# Antibody substitutions at an interface with CHERP

The target was human calcium homeostasis endoplasmic reticulum protein (CHERP).

Target sequence: ETQLDMNEFDNLLQPIIDTCTKDAISAGKNWMFSNAKSPPHCELMAGHLRNRITADGAHFELRLHLIYLINDVLHHCQRKQARELLAALQKVVVPIYCTSFLAVEEDKQQKIARLLQLWEKNGYFDDSIIQQLQSPALGLG

Starting VH and VL, each numbered sequentially: VH: EVQLVQSGAEVKKPGESLRISCKGSGYTFTSYQIHWVRQAPGQGLEWMGAINPSGGTTGYNQKFKGRVTISADKSISTAYLQWSSLKASDTAMYYCARDFYEGQFEYFDYWGQGTLVTVSS VL: AIQLTQSPSSLSASVGDRVTITCSATESVNFLYWYLQKPGQSPQLLIYYAINRATGVPDRFSGSGSGTDFTLKISRVEAEDVGVYYCQQWHDYPLTFGQGTKVEIK

Modelled complex:
């Protein structure tokens, strides 16, 4: 049975959106790992983040700070070998990254592009995903 | 401007207690962890542990756990490193460093000037 | 704990020389840093995440490598580059540093 307390999730996301401190990120990450009970649970959490980040009218700081949460989760998935949560995030990263990259000008794009360099180096995604991230307009296509 | 200012050099005898300090200014102290790094004379750098000043949560290198206490007083933006009973092997330079964190881009962006602790009979 | 071994342990260079320092880890690390500690000073960050220069670091400093093998290069060393260079990993706790590489400028 796939049940998640999305109100609790959103309550943890709000401090990340607002201030994005290391503690706020850690609390969100810990909640996600505590609730990563099955592939459907992981997909619900990843889909929720995609929906929040790609929503029309989402401001840049919301998008960036939630991408920072995803980045922290990706790092810890690799260290903990949490393959189901990693796989769920891999399914949503292209629309998340590309929508956010295309929504802003060059200086803010550089903040997002630093993450792509890290993701490529750390091997979080296969070459097909990386190529889509490197060509954001085509990635959304 | 961000600064970490450490307390002055100390000369102690084995068995004595000691608390050294690291005062942060120019930023919101509780938003960043403070780490302690030691450097014995003529030797390299060695990580000792860290504190999150917001809630007081600490983490220690196992080598130093039980040998030192890391604490903070957020009301005066100060972190501490404390020994209850010094040994000659505690002779070293001790640095505090601020843990910068943004989007998991994490590094020590500011360091204190160091506190030399000399423990000899 | 992840151990980092630097090579060489020391070197002497003339102004304008190319300097290469290596750092080997006992297991794969994702987050590697390089510091310079000038005589009598606190360590200062040069490179984070293996390849990124910290703010204010001249472009003569560059980092490369991944996995277990990392390199710091100084393309044309200057007199002010004297000191001890350390690599450091933040892949796993405890954080660890290499033993250091002493660079003298003659």
């Amino acid at each position: 049975e796939t049940q998640l307390d999305m109100n609790e999730f959103d309550n943890l996301l709000q401090p990340i959106i607002d201030t994005c401190t290391k503690d706020a990120i850690s609390a969100g990450k810990n909640w996600m790992f505590s609730n990563a009970k099955s592939p459907p649970h992981c997909e619900l959490m990843a889909g929720h983040l995609r929906n929040r980040i790609t929503a029309d009218g989402a401001h840049f700081e919301l998008r960036l700070h939630l991408i920072y949460l995803i980045n922290d989760v990706l790092h810890h998935c690799q260290r903990k070998q949490a393959r189901e949560l990693l796989a769920a995030l891999q399914k949503v990263v292209v629309p998340i990254y590309c929508t956010s990259f295309l929504a802003v000008e060059e200086d803010k794009q550089q903040k997002i592009a630093r993450l792509l360099q890290l993701w490529e180096k750390n091997g979080y995604f296969d070459d097909s995903i990386i190529q889509q991230l490197q060509s954001p307009a085509l990635g959304l296509g | 401007e961000v600064q970490l200012v450490q307390s002055g050099a100390e000369v102690k005898k084995p068995g004595e207690s000691l608390r050294i300090s690291c005062k942060g200014s120019g930023y919101t102290f509780t938003s960043y962890q403070i780490h302690w790094v030691r450097q014995a004379p003529g030797q390299g750098l060695e990580w000792m542990g860290a504190i999150n000043p917001s809630g007081g949560t600490t983490g220690y290198n196992q080598k130093f756990k039980g040998r030192v206490t890391i604490s903070a007083d957020k009301s005066i933006s100060t972190a501490y490193l404390q020994w209850s009973s010094l040994k000659a092997s505690d002779t070293a330079m001790y640095y505090c460093a601020r843990d910068f964190y943004e989007g998991q881009f994490e590094y020590f962006d500011y360091w204190g000037q160091g506190t030399l602790v000399t423990v000899s009979s | 704990a992840i151990q980092l071994t630097q090579s060489p342990s020391s070197l002497s260079a003339s102004v304008g020389d190319r300097v290469t320092i290596t750092c080997s880890a006992t297991e794969s690390v994702n987050f590697l840093y390089w510091y310079l500690q000038k005589p009598g000073q606190s360590p200062q960050l040069l490179i984070y995440y293996a390849i990124n220069r910290a703010t204010g670091v001249p472009d003569r400093f560059s980092g490369s490598g991944s996995g277990t093998d990392f390199t710091l290069k100084i393309s044309r060393v200057e007199a002010e580059d004297v000191g001890v260079y350390y690599c450091q990993q933040w892949h796993d706790y405890p954080l660890t540093f290499g033993q250091g590489t002493k660079v003298e400028i003659k």

All structures and binding changes came from a computational model that judged predicted interfaces, and none was measured.

## 1. VH E106

Substituting E to Y at VH position 106 was computed to be strongly unfavorable. In CDR-H3, E106 had formed a salt bridge with target K22, and the mutant could not be placed reliably on the target. Tyrosine carries no negative charge, so losing that pairing was a likely cause.

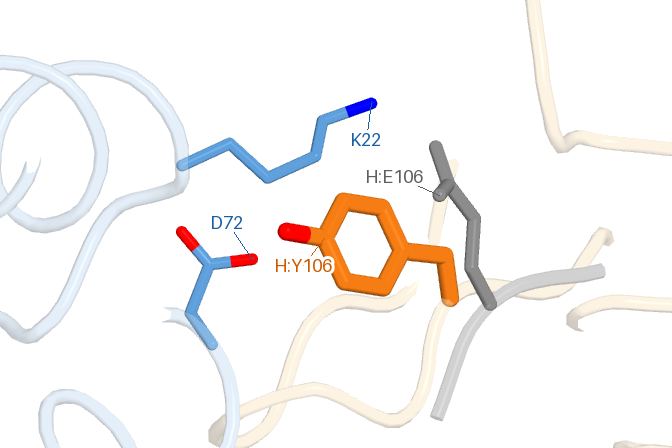
E to Y at VH position 106, with the old side chain gray, the new one orange, and target K22 and D72 blue. In every panel, a dashed line is a polar contact in that particular model; the text counts only contacts that most of the models share.

## 2. VH Q33 and VL F31

With Q to E at VH position 33 and F to Y at VL position 31, predicted affinity increased, and this mutant became the baseline. In CDR-H1, Q33 had only grazed target K22, whereas E33 packed against it and formed a salt bridge, despite the like charge of nearby target D23. In CDR-L1, Y31 kept the packing on target H75 and also reached target L118. Either substitution could have supplied the gain.

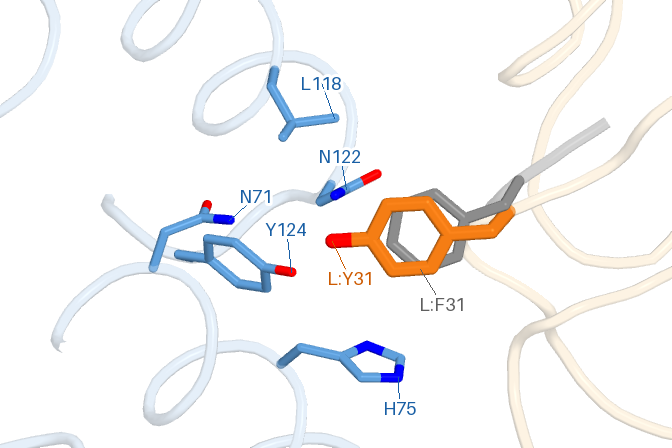
F to Y at VL position 31, among target H75, L118 and N122.

## 3. VH E33 and E102

Combining E to Q at VH position 33 with E to M at VH position 102 was predicted to destabilize the complex severely. No dependable binding arrangement emerged. VH E33 had paired with target K22, while E102 in CDR-H3 had only brushed target Y68. The lost salt bridge was the likelier cause, although this mutant could not separate the two.

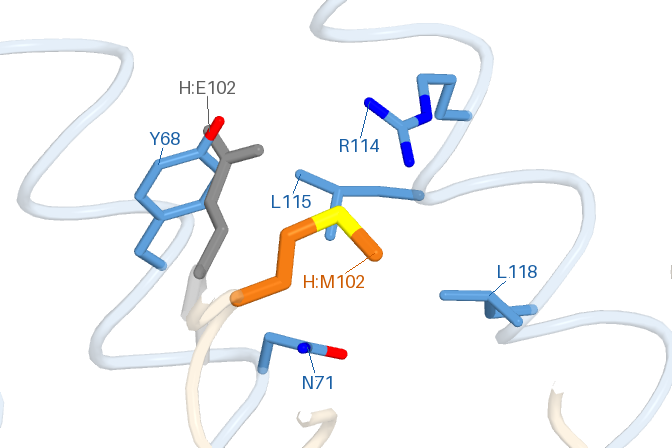
E to M at VH position 102, near target Y68, R114 and L115, with the old binder overlaid on the new pose.

## 4. VH E102

On its own, E to D at VH position 102 was predicted to be harmless but no improvement, so the baseline stayed. The binder settled differently, and the shorter acid lightly touched target K22 instead of target Y68. Exact side-chain length seemed to matter little here.

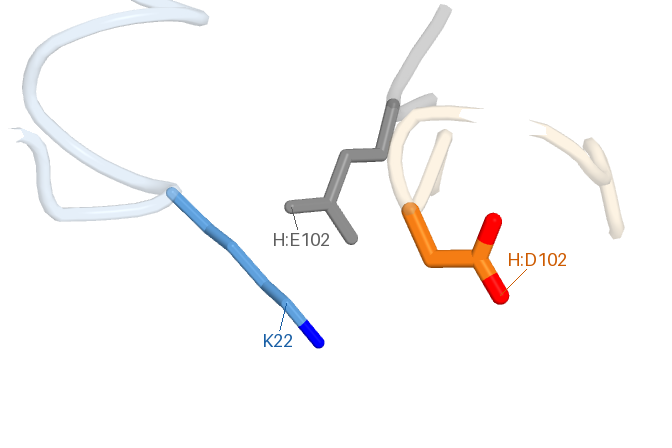
E to D at VH position 102, near target K22, with the old binder overlaid on the new pose.

## 5. VH E33 and E102

A mutant with E to Q at VH position 33 and E to D at VH position 102 was far less likely to bind, by the model. It had no trustworthy docked structure. Because VH D102 alone had been tolerated, the comparison implicated position 33. Glutamine resembles glutamate in size but is neutral, which suggested that target K22 needed the charge.

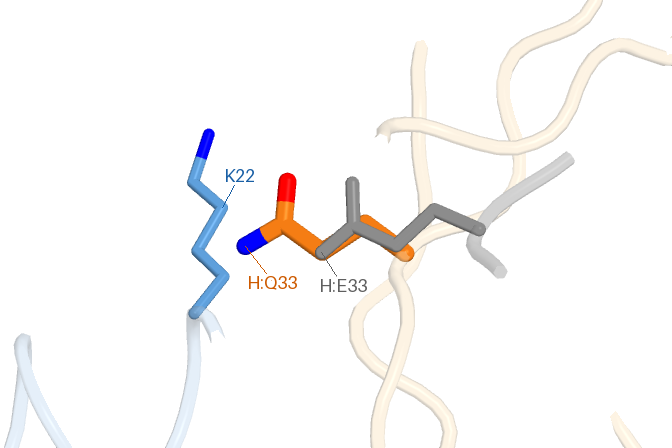
E to Q at VH position 33, beside target K22.

## 6. VH F105

The substitution F to Y at VH position 105 was predicted to be helpful and entered the baseline. This CDR-H3 phenylalanine had packed against target R114, and tyrosine formed a hydrogen bond to it instead. The added hydroxyl plausibly gave the arginine a polar partner while preserving the ring.

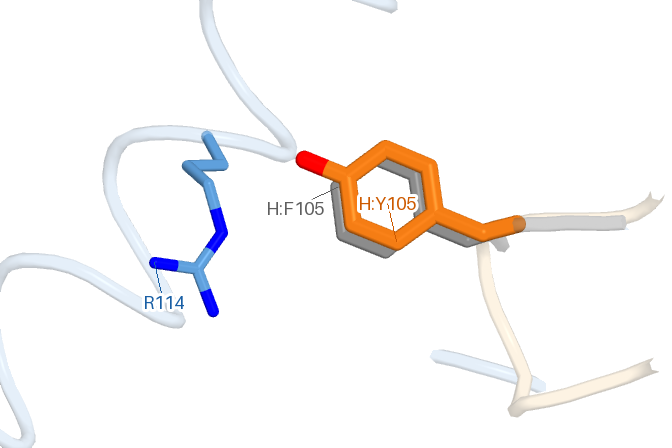
F to Y at VH position 105, beside target R114.

## 7. VH N52 and VL H91

Together, N to H at VH position 52 and H to Y at VL position 91 were computed to be unfavorable and were dropped. In CDR-H2, H52 kept the hydrogen bond to target D23 and added packing. In CDR-L3, Y91 preserved the contacts with target H75 and R79. Elsewhere, VL N30 lost a hydrogen bond to target Q78, but other bonds appeared, so the contacts did not clearly explain the result.

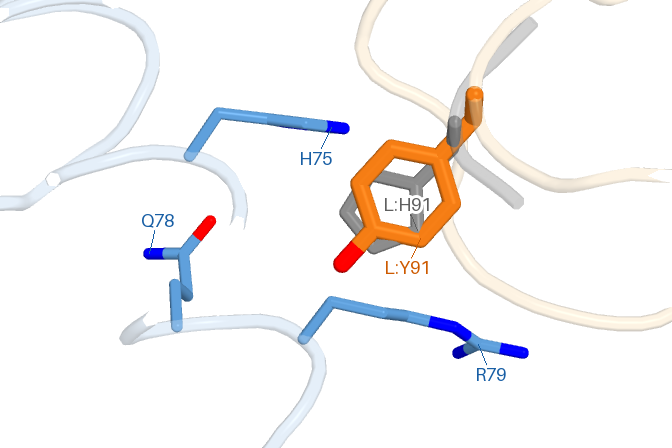
H to Y at VL position 91, near target H75, Q78 and R79.

## 8. VH Y101 and G103

After Y to M at VH position 101 and G to L at VH position 103, predicted affinity decreased sharply. The model found no convincing placement. In CDR-H3, Y101 had rested against target T21, K22 and I25, and G103 had skimmed target Y68 and N71. Losing the ring, crowding the loop or restricting its backbone could each have contributed.

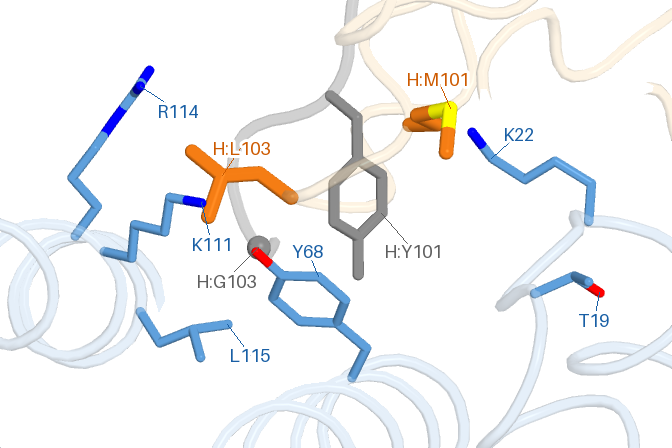
Y to M at VH position 101 and G to L at VH position 103, near target K22, Y68 and R114, with the old binder overlaid on the new pose.

## 9. VH Y101 and VL I51

Pairing Y to W at VH position 101 with I to S at VL position 51 was predicted to stabilize the complex, and both were carried forward. VH W101 retained the packing on target T21, K22 and I25 and extended it to target C20. In CDR-L2, I51 had made no lasting contact, and S51 just reached target K121. The broader ring offered a plausible explanation, but its effect was not isolated.

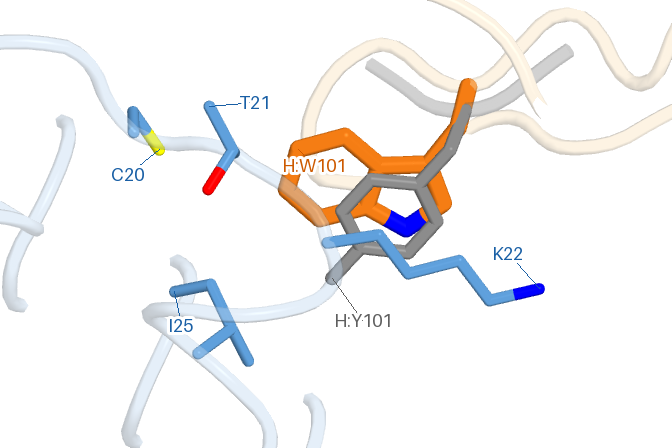
Y to W at VH position 101, against target C20, T21, K22 and I25.

## 10. VH Q104

Changing Q to S at VH position 104 left predicted affinity about the same, and the baseline stood. In CDR-H3, Q104 had packed against target Y68 and L115, which the small serine hardly reached. A new hydrogen bond from VH Y105 to the backbone of target R114 may have compensated.

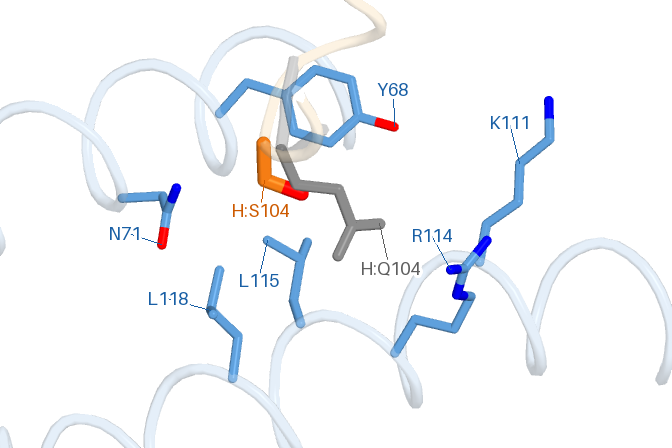
Q to S at VH position 104, near target Y68, R114 and L115.

## 11. VL Y49

The substitution Y to L at VL position 49 was predicted to be harmful and was not kept. This CDR-L2 position retained its backbone hydrogen bond to target K121 but no longer packed against target L118. VL Y31 also lost a hydrogen bond to target N122. Leucine apparently lacked the ring's reach, and new salt bridges elsewhere did not make up the difference.

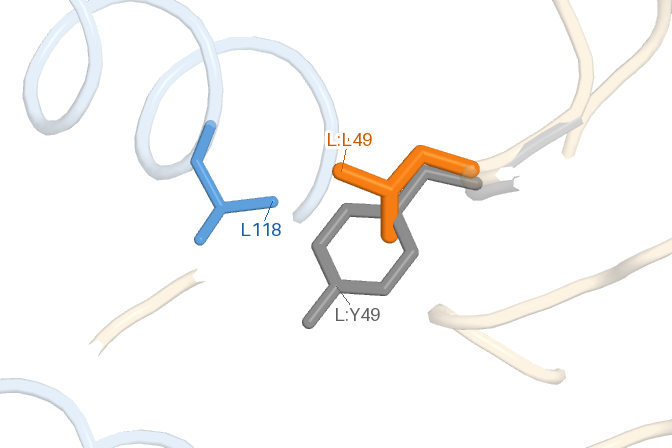
Y to L at VL position 49, beside target L118.

## 12. VH Q104

With Q to D at VH position 104, the mutant was more likely to bind, by the model, and became the baseline. Aspartate kept the packing on target Y68 and L115 and added a salt bridge to target R114. VH E102 also gained a salt bridge to that arginine and a backbone hydrogen bond to target Y68. A short acid seemed to suit this hydrophobic patch with its positive edge.

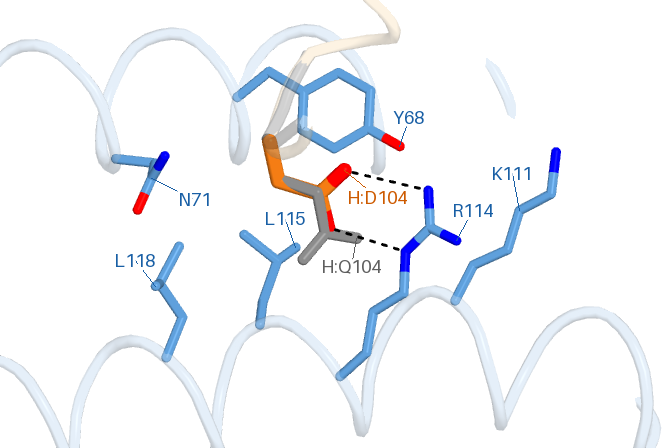
Q to D at VH position 104, near target Y68, R114 and L115.

## 13. VH G103 and D104

Introducing G to Y at VH position 103 and D to V at VH position 104 was predicted to destabilize the complex, so neither was retained. VH Y103 packed against target C20 and Y68, while VH W101 lost its contact with that cysteine. Valine preserved the packing at position 104, but the salt bridges from VH positions 102 and 104 to target R114 disappeared. Lost charge, added bulk or both could have been responsible.

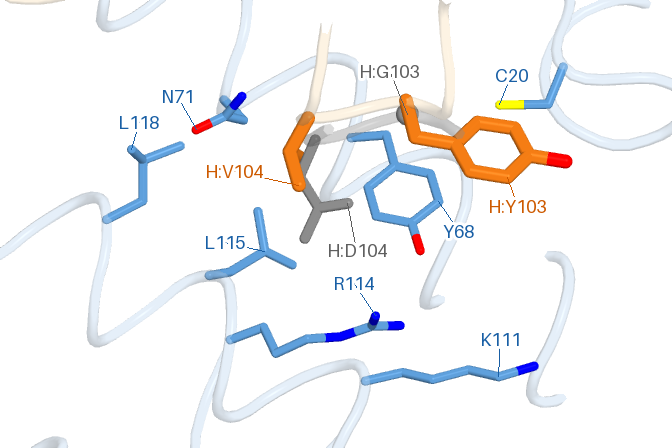
G to Y at VH position 103 and D to V at VH position 104, near target C20, Y68, R114 and L115.

## 14. VH T57

The substitution T to H at VH position 57 was computed to be roughly neutral and was not adopted. In CDR-H2, histidine turned a glancing contact with target D23 into a hydrogen bond. Other contacts shifted in both directions, and the extra bond brought no clear net gain.

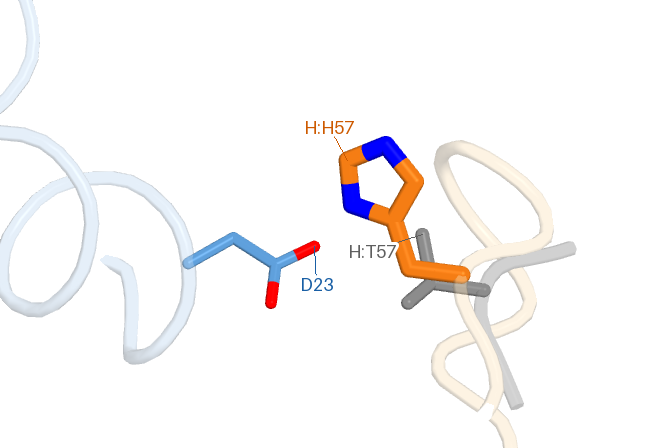
T to H at VH position 57, beside target D23.

## 15. VH D104

With D to F at VH position 104, predicted affinity decreased. The ring kept the packing on target Y68 and L115 and spread onto target R114 and L118. However, the salt bridge at this position vanished, and VH E102 switched from target R114 to target K111. This single substitution suggested that charge mattered more here than wider packing.

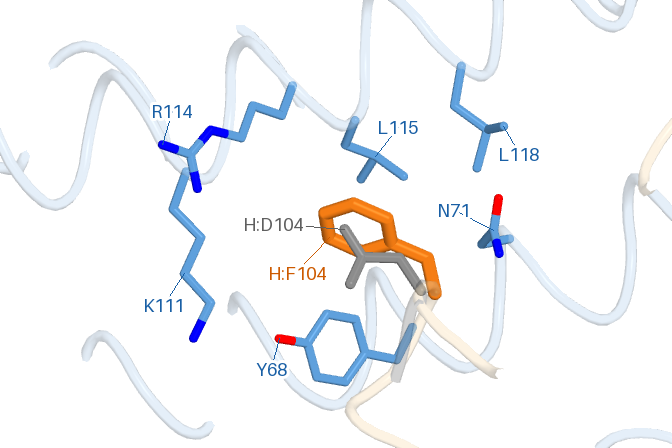
D to F at VH position 104, among target Y68, K111, R114, L115 and L118.

## What the predictions favored

The best design was mutant 12, far more likely to bind than the start, by the model, and with a confidently predicted interface. It differed from the start in carrying VH E33, W101, D104 and Y105, and VL Y31 and S51.

Final sequence: VH: EVQLVQSGAEVKKPGESLRISCKGSGYTFTSYEIHWVRQAPGQGLEWMGAINPSGGTTGYNQKFKGRVTISADKSISTAYLQWSSLKASDTAMYYCARDFWEGDYEYFDYWGQGTLVTVSS VL: AIQLTQSPSSLSASVGDRVTITCSATESVNYLYWYLQKPGQSPQLLIYYASNRATGVPDRFSGSGSGTDFTLKISRVEAEDVGVYYCQQWHDYPLTFGQGTKVEIK

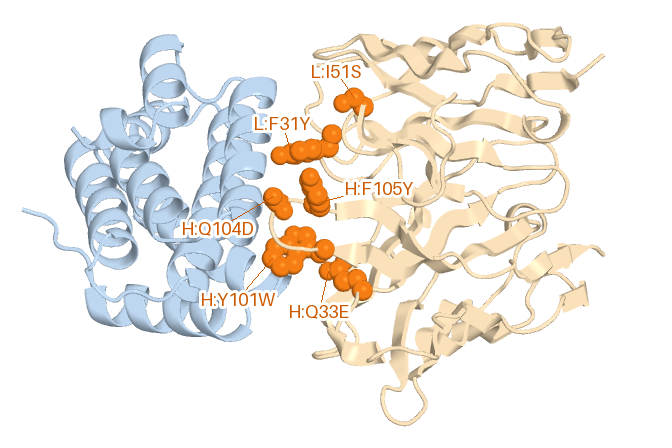
The whole final complex, with the target pale blue, the binder pale orange, and side chains that differ from the start as orange spheres.

The predictions favored acids facing the target's basic residues: VH E33, D99 and E106 around target K22, VH E102 and D104 beside target R114, and VL D92 at target R79. Rings supplied much of the packing, with VH W101 across target C20, T21, K22 and I25, VH Y105 on target R114, VL Y31 and Y49 on target L118, and VL Y31 and H91 on target H75. Hydrogen bonds also joined VH N52 to target D23 and VL N30 to target Q78.

The predictions argued most clearly against removing the acids around target K22. They also disfavored a hydrophobic replacement for VH D104 and leucine in place of VL Y49. Larger residues at VH G103 appeared only in unfavorable double mutants, which left glycine the cautious choice there.